Biochemist: Which surface does the nanobody cover on this Gnk2-homologous domain-containing protein from Amygdaloideae?

The target sequence is: MFYMWNVQEVDDPMPFNAKVKELLSGLSTKASSNPKFYATGELELSSSETLYALTQCTWDLSSSNCKKCLDNAISELPNCCDAKRGGRVVGGSCNFRYELYPIVDP

The starting nanobody is: EVQLVESGGGLVQAGGSLGLSCSASGLTSSILAMGWYRQAPGKQREFVARINRDGDTMYADTVKGRFTISRDNAKNTVYLQMNSLKPEDTAVYYCSSGTRTLKEYWGQGTLVTVSS

Computed backbone of the complex, before any changes:
Amino acid sequence: MFYMWNVQEVDDPMPFNAKVKELLSGLSTKASSNPKFYATGELELSSSETLYALTQCTWDLSSSNCKKCLDNAISELPNCCDAKRGGRVVGGSCNFRYELYPIVDP
Amino acid sequence: EVQLVESGGGLVQAGGSLGLSCSASGLTSSILAMGWYRQAPGKQREFVARINRDGDTMYADTVKGRFTISRDNAKNTVYLQMNSLKPEDTAVYYCSSGTRTLKEYWGQGTLVTVSS
């Protein structure tokens, strides 16, 4: 499992980190029940900033193992991406990404 | 490359049953899961069922309890048993497969017509 992050940080980390976890946790559930094992979503942070994210599993997992893989990856947020304006955790069977701009080419 | 060939489509009366099969050839060791989609005239292609190598399945809500997907890993073949068929099940049924690189392969489709 490896991390990628945007070195730029947000001004108010605690509410930001909570929103990242909120969005990714919802997408973990959506991806694991989706036939493509893929979900995207967005969460408005303010009138001028929107959080965008995706979650993805490989198709050799069961739905329950996809959810477990993504939830484990999301638990790495404090180590990966605390207060970072973007981040990605990549495992062998699942990954997620979040950014403050639309993710058009995952 | 992976190539998928469907068979088993046809005309069946409502309430009846029909079995579909799909054989994969080529680089079949790269396939992680196989499944079925369908497309009715004038509609978007929709998910029906999927099965992975371990036998884990997923079904669309509209077919749960009526359709059963199964797989013979030795033959690289997936089957769709369709029971209690309804006219709204009329569609071209497409076999699909996916690999670890997220590449998707599609069959040519087989027509299923359910008459009332």
């Amino acid at each position: 499992m490896f991390y990628m992050w945007n070195v730029q940080e947000v001004d108010d980390p605690m509410p930001f980190n909570a929103k990242v976890k909120e969005l990714l946790s919802g997408l973990s559930t959506k991806a694991s029940s989706n036939p493509k094992f893929y979900a995207t979503g967005e969460l408005e942070l303010s009138s001028s900033e929107t959080l965008y994210a995706l979650t993805q599993c490989t198709w050799d997992l069961s739905s329950s193992n996809c959810k477990k893989c993504l939830d484990n990856a999301i638990s790495e947020l404090p180590n990966c991406c605390d207060a970072k304006r973007g981040g990605r955790v990549v495992g062998g069977s699942c990954n997620f990404r979040y950014e403050l701009y639309p993710i058009v080419d995952p | 490359e992976v190539q998928l060939v469907e068979s088993g489509g046809g005309l069946v009366q409502a309430g009846g049953s029909l079995g579909l099969s799909c054989s994969a050839s080529g680089l079949t060791s790269s396939i992680l899961a196989m499944g079925w989609y369908r497309q009715a005239p004038g509609k978007q292609r929709e998910f029906v069922a999927r099965i992975n190598r371990d036998g884990d399945t997923m079904y669309a809500d509209t077919v749960k309890g009526r359709f059963t997907i199964s797989r013979d890993n030795a033959k690289n073949t997936v089957y769709l048993q369709m029971n209690s068929l309804k006219p709204e099940d009329t569609a071209v049924y497409y076999c699909s497969s996916g690999t670890r690189t997220l590449k998707e392969y599609w069959g040519q489709g087989t027509l299923v017509t359910v008459s009332s």

Structural biologist: Mainly two target loops, one carrying Pro35, Lys36 and Phe37, the other running from Trp59 to Ser62. Numbering is sequential along each chain, rather than by an antibody scheme. All structures and outcomes here are computed, not measured.

Biochemist: Taking the starting nanobody as the reference, what does Glu104→Phe do in CDR3?

Structural biologist: Glu104 forms a salt bridge with target Lys36 and lies against both that lysine and Trp59. Predicted affinity is far lower for the mutant, which cannot be placed reliably. A phenyl ring probably cannot make up for the lost charge pairing.

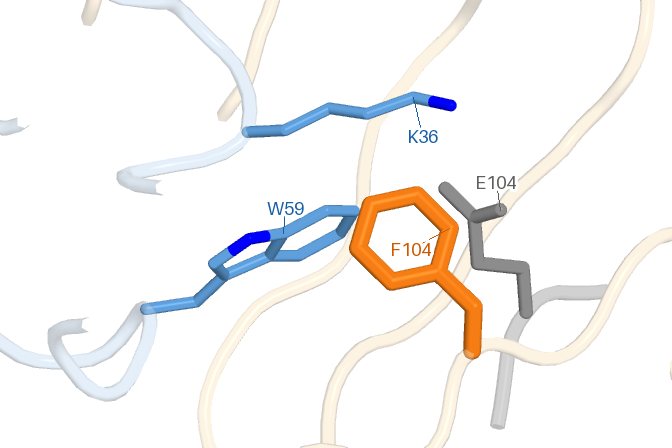
Glu104→Phe beside Lys36 and Trp59, with the old side chain gray, the new one orange and target residues blue. Each close-up shows one of several predicted models, with close polar atoms joined by dashes; only those that persist from model to model count as bonds in the text.

Biochemist: And Asp56→Asn in CDR2?

Structural biologist: Asp56 rests against target Ser62. The mutant ranks worse, and its position on the target is uncertain. The two side chains are similar in shape, so the negative charge may matter, although the serine contact does not explain why.

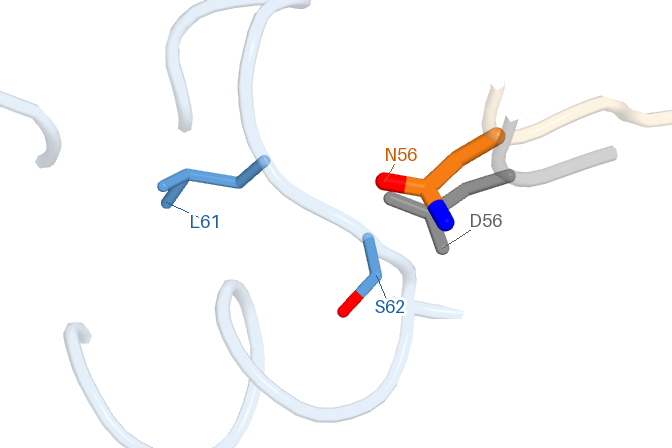
Asp56→Asn with target Leu61 and Ser62.

Biochemist: What about Leu32→Tyr, Gly98→Pro and Glu104→Tyr together?

Structural biologist: Leu32 in CDR1 touches target Trp59 and Asp60, Gly98 in CDR3 grazes Trp59, and Glu104 pairs with Lys36. The modelled interface deteriorates sharply, leaving no dependable arrangement. Losing the salt bridge could suffice, but a bulkier CDR1 or a stiffer CDR3 might contribute.

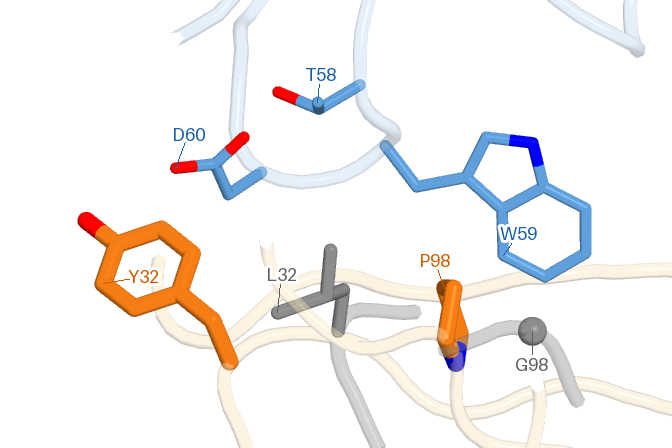
Leu32→Tyr and Gly98→Pro near target Thr58, Trp59 and Asp60.

Biochemist: How does the combination of Asn52→Ser, Arg100→Leu and Leu102→Asn fare?

Structural biologist: Asn52 in CDR2 hydrogen-bonds to the target backbone at Asp60 and Leu61. In CDR3, Arg100 forms a salt bridge with Asp60, and Leu102 just brushes Gln56. This mutant is predicted to bind much worse, with no clear placement. Serine may be too short to reach the backbone, though the three effects cannot be separated.

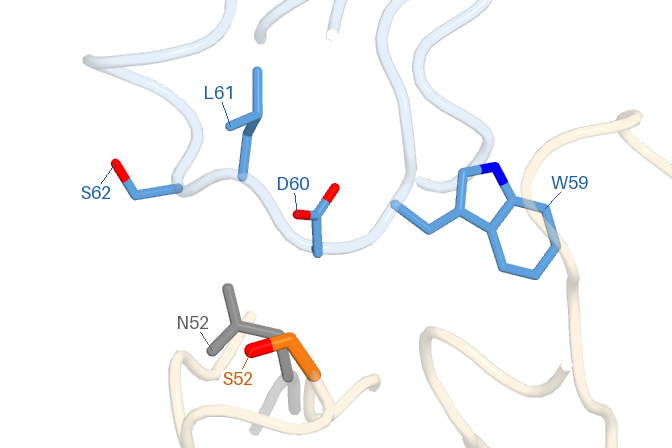
Asn52→Ser beside the target loop from Trp59 to Ser62.

Biochemist: What happens with Glu104→Arg?

Structural biologist: That reverses the charge of the residue paired with target Lys36. Predicted affinity is lower. The model gives no trustworthy contacts, but repulsion between arginine and lysine is plausible. Like the aromatic substitutions, it suggests a preference for an acid here.

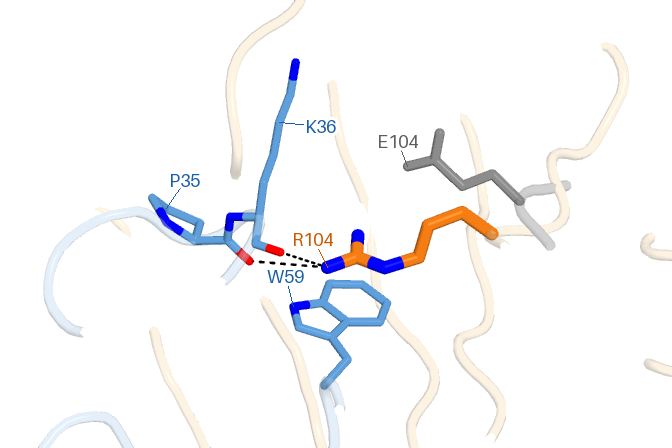
Glu104→Arg with target Pro35, Lys36 and Trp59.

Biochemist: And Met58→Phe in CDR2?

Structural biologist: Met58 lies against target Pro35 and Phe37. The mutant ranks far worse, and its binding geometry is unresolved. Flexible methionine presumably follows the contour of this loop in a way that a rigid ring cannot.

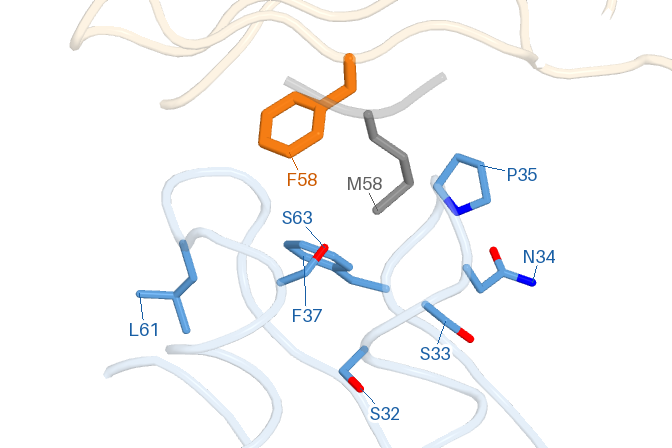
Met58→Phe among target residues including Ser33, Asn34, Pro35 and Phe37.

Biochemist: What does Ala33→Ile do in CDR1?

Structural biologist: Ala33 touches target Trp59. The modelled interface improves, and this mutant becomes the reference. Ile33 meets the same tryptophan, probably covering more of its hydrophobic ring than a methyl group can. Elsewhere, nanobody Asn52 stops packing against target Asp60.

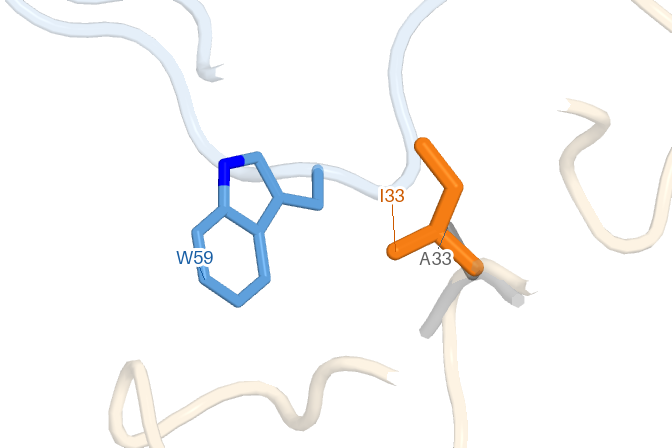
Ala33→Ile beside target Trp59.

Biochemist: With Ile33 in place, what about Arg100→Tyr?

Structural biologist: In this reference, Arg100 has no persistent contact with the target. The mutant is predicted to bind worse. Tyrosine finds no steady partner either, while nanobody Glu104 gains packing against target Lys36, so the contacts do not explain the decline.

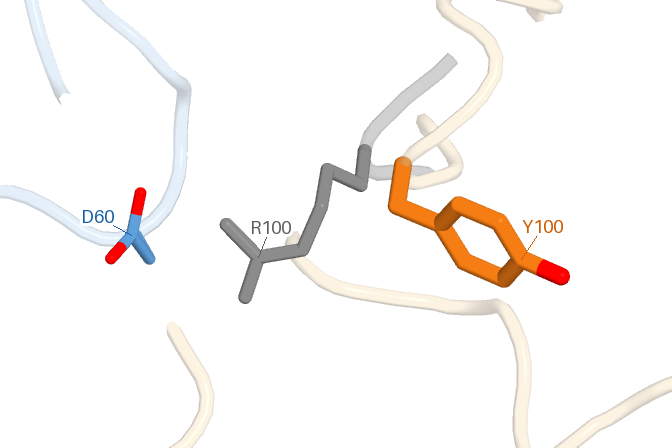
Arg100→Tyr with target Asp60.

Biochemist: And Arg100→Pro, Leu102→Phe and Glu104→Tyr, all in CDR3?

Structural biologist: Arg100 lacks a stable partner, Leu102 now leans on target Trp59, and Glu104 touches Trp59 while pairing with Lys36. Predicted affinity is much lower, and no reliable complex emerges. The missing acid is again a likely cause, though proline could also distort the loop.

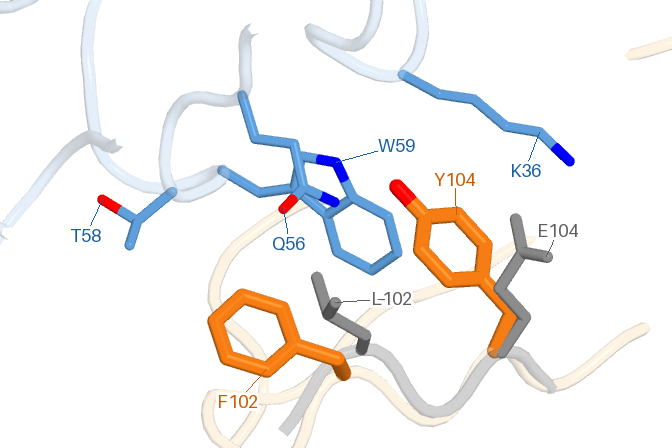
Leu102→Phe and Glu104→Tyr laid onto the reference pose, with target Lys36, Gln56, Thr58 and Trp59.

Biochemist: What comes of Leu32→Ile, Arg50→Val and Leu102→Arg?

Structural biologist: Leu32 contacts target Trp59 and Asp60, and Leu102 also touches Trp59. Arg50 in CDR2 hydrogen-bonds to the backbone of Pro35 and lies against Pro35 and Phe37. The mutant ranks better, so all three substitutions join Ile33 in the reference.

Ile32 keeps the same partners, and Val50 retains only the Pro35 packing. Arg102 still lies against Trp59 but adds hydrogen bonds to the target backbone at Lys36 and Cys57. Elsewhere in the nanobody, Tyr37 gains a hydrogen bond to Lys36, Asn52 one to the Trp59 backbone, and Arg100 recovers its salt bridge with Asp60. Arg102 may anchor CDR3, but this mutant alone cannot assign the credit.

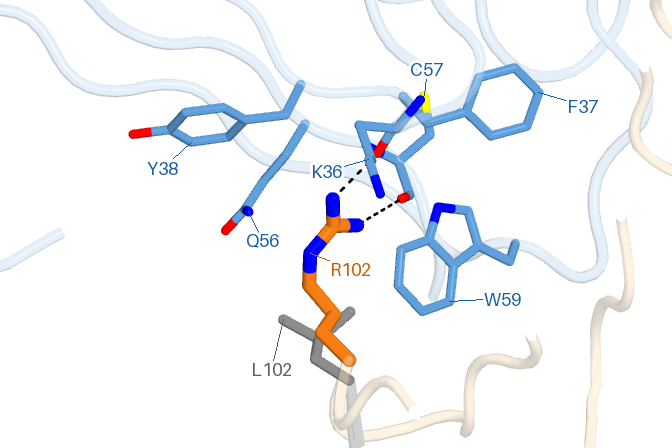
Leu102→Arg among target residues including Lys36, Cys57 and Trp59.

Biochemist: From there, what does Arg102→Phe do?

Structural biologist: It replaces the side chain that bonds to the target backbone at Lys36 and Cys57 and touches Trp59. The modelled interface deteriorates. Phe102 spreads along the target from Gln56 to Trp59 without those bonds, while nanobody Val50 loses Pro35 and Asn52 loses its bond to Trp59. Broader packing apparently does not replace the polar anchoring.

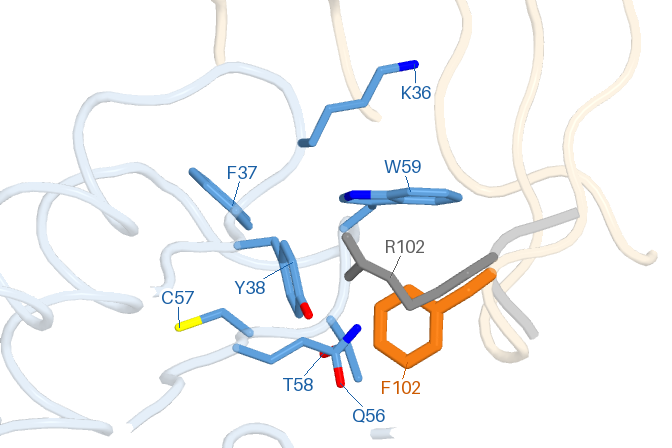
Arg102→Phe with target Lys36 to Tyr38 and Gln56 to Trp59.

Biochemist: How about Ile33→Leu, Met58→Gln and Lys103→Arg?

Structural biologist: Ile33 sits against target Trp59, Met58 now covers Ser33, Asn34 and Pro35 of the target, and Lys103 in CDR3 scarcely reaches Trp59. The mutant is predicted to bind far worse and has no convincing placement. Altered branching at 33 or added polarity at 58 could spoil the packing, but neither is tested alone.

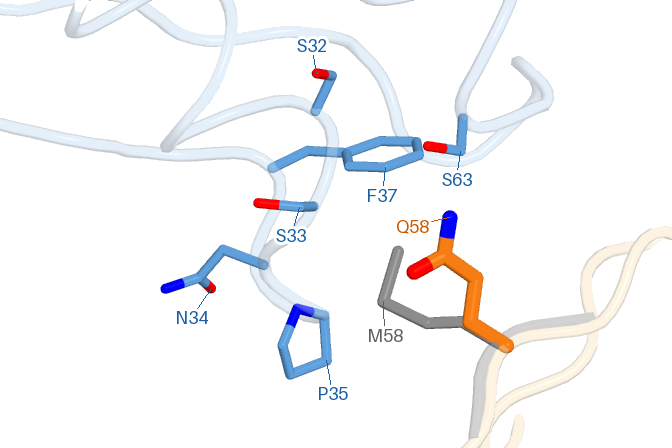
Met58→Gln laid onto the reference pose, near target Ser33, Asn34, Pro35 and Phe37.

Biochemist: And Asn52→Met?

Structural biologist: Asn52 hydrogen-bonds to the target backbone at Trp59 and Leu61. Predicted affinity drops steeply, and the model cannot settle the nanobody's position. Methionine has no side-chain amide, which suggests that this site needs a compact hydrogen-bonding group.

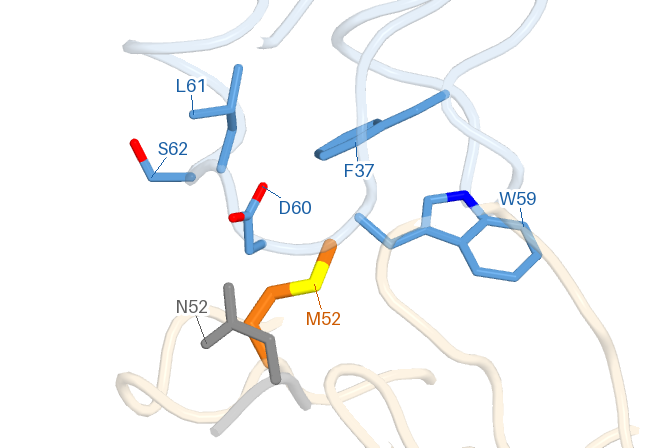
Asn52→Met with target Phe37 and Trp59 to Ser62.

Biochemist: What about Arg102→Leu, restoring the starting residue?

Structural biologist: Arg102 links the target backbone at Lys36 and Cys57 while resting on Trp59. The mutant ranks far worse. Leucine keeps only the Trp59 contact, and the bonds from nanobody Tyr37 to Lys36 and Asn52 to Trp59 disappear. This isolates Arg102 as important to the reference, probably because its hydrogen bonds also steady the surrounding interface.

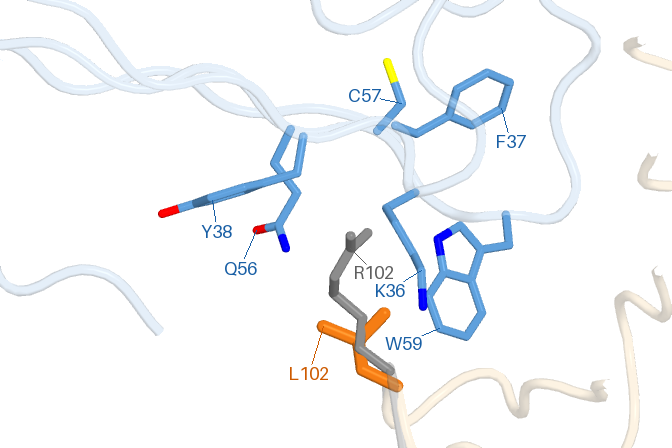
Arg102→Leu near target Lys36, Gln56, Cys57 and Trp59.

Biochemist: And Val50→Arg, also a return to the starting residue?

Structural biologist: Val50 touches only target Pro35. Predicted affinity is essentially unchanged, and the reference keeps valine. Arginine regains the Pro35 backbone bond and Phe37 contact, and nanobody Glu104 gains packing against Lys36, but Tyr37 loses its bond to Lys36 and Asn52 its bond to Trp59. These changes may cancel, so Val50 seems unnecessary for the earlier gain.

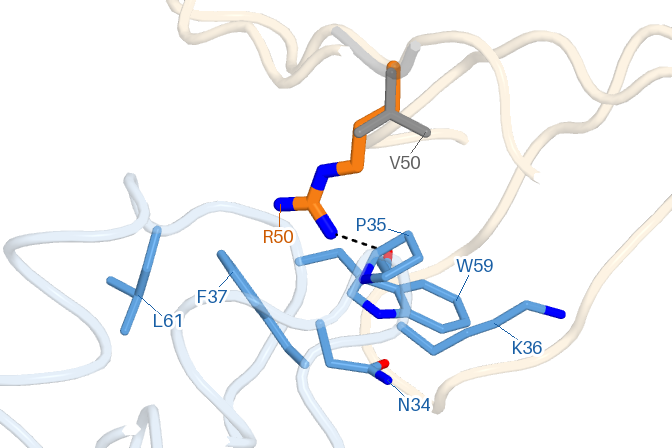
Val50→Arg with target Pro35, Lys36, Phe37 and Trp59.

Biochemist: What if Val50→Arg comes with Arg100→Leu and Thr101→Gly?

Structural biologist: Val50 meets target Pro35, Arg100 pairs with Asp60, and Thr101 in CDR3 has no lasting contact. The mutant ranks about level with the reference, which stays. Arg50 brings the same gains and losses as before, Leu100 lies against target Thr58 and Asp60, and Gly101 finds no steady partner. The salt bridge at 100 appears dispensable here, perhaps because packing replaces it.

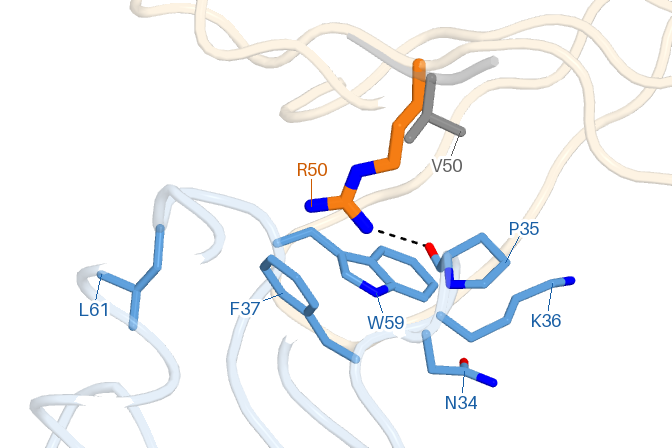
Val50→Arg in the triple mutant, with target Asn34 to Phe37, Trp59 and Leu61.

Biochemist: Which design comes out best overall?

Structural biologist: The one carrying Leu32→Ile, Ala33→Ile, Arg50→Val and Leu102→Arg. It is predicted to bind far better than the starting nanobody, although confidence in its interface is moderate.

Its sequence is: EVQLVESGGGLVQAGGSLGLSCSASGLTSSIIIMGWYRQAPGKQREFVAVINRDGDTMYADTVKGRFTISRDNAKNTVYLQMNSLKPEDTAVYYCSSGTRTRKEYWGQGTLVTVSS

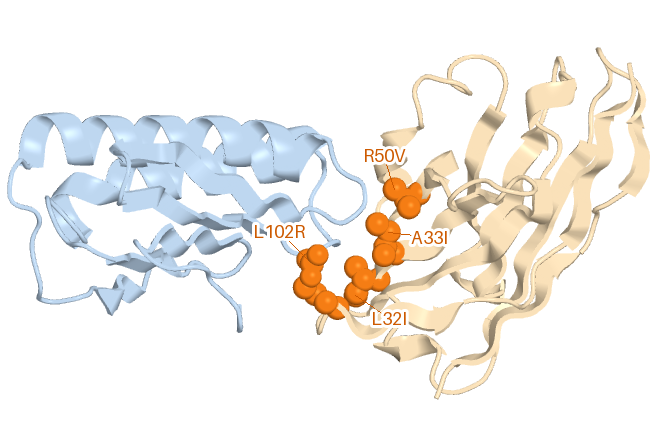
The final complex, with the target pale blue, the nanobody pale orange and side chains that differ from the start as orange spheres.

Biochemist: So what does this target want from a binder?

Structural biologist: The predictions favor hydrophobic packing around target Trp59, combined with hydrogen bonds to the nearby backbone. On the nanobody, that means isoleucine over alanine at 33, a compact amide at 52, and arginine at 102, whose long side chain can both pack and donate hydrogen bonds. They also favor glutamate at 104 opposite target Lys36, aspartate at 56, and flexible methionine at 58 against the Pro35 loop. Framework Tyr37 and Phe47 contact that loop too, but are never varied.

Position 50 accepts valine or arginine, position 100 depends on the residue and its context, and the contribution of Ile32 is unresolved. The predictions argue against removing the acid at 56 or 104, placing a rigid ring at 58, or trading the hydrogen bonds at 52 and 102 for purely hydrophobic side chains.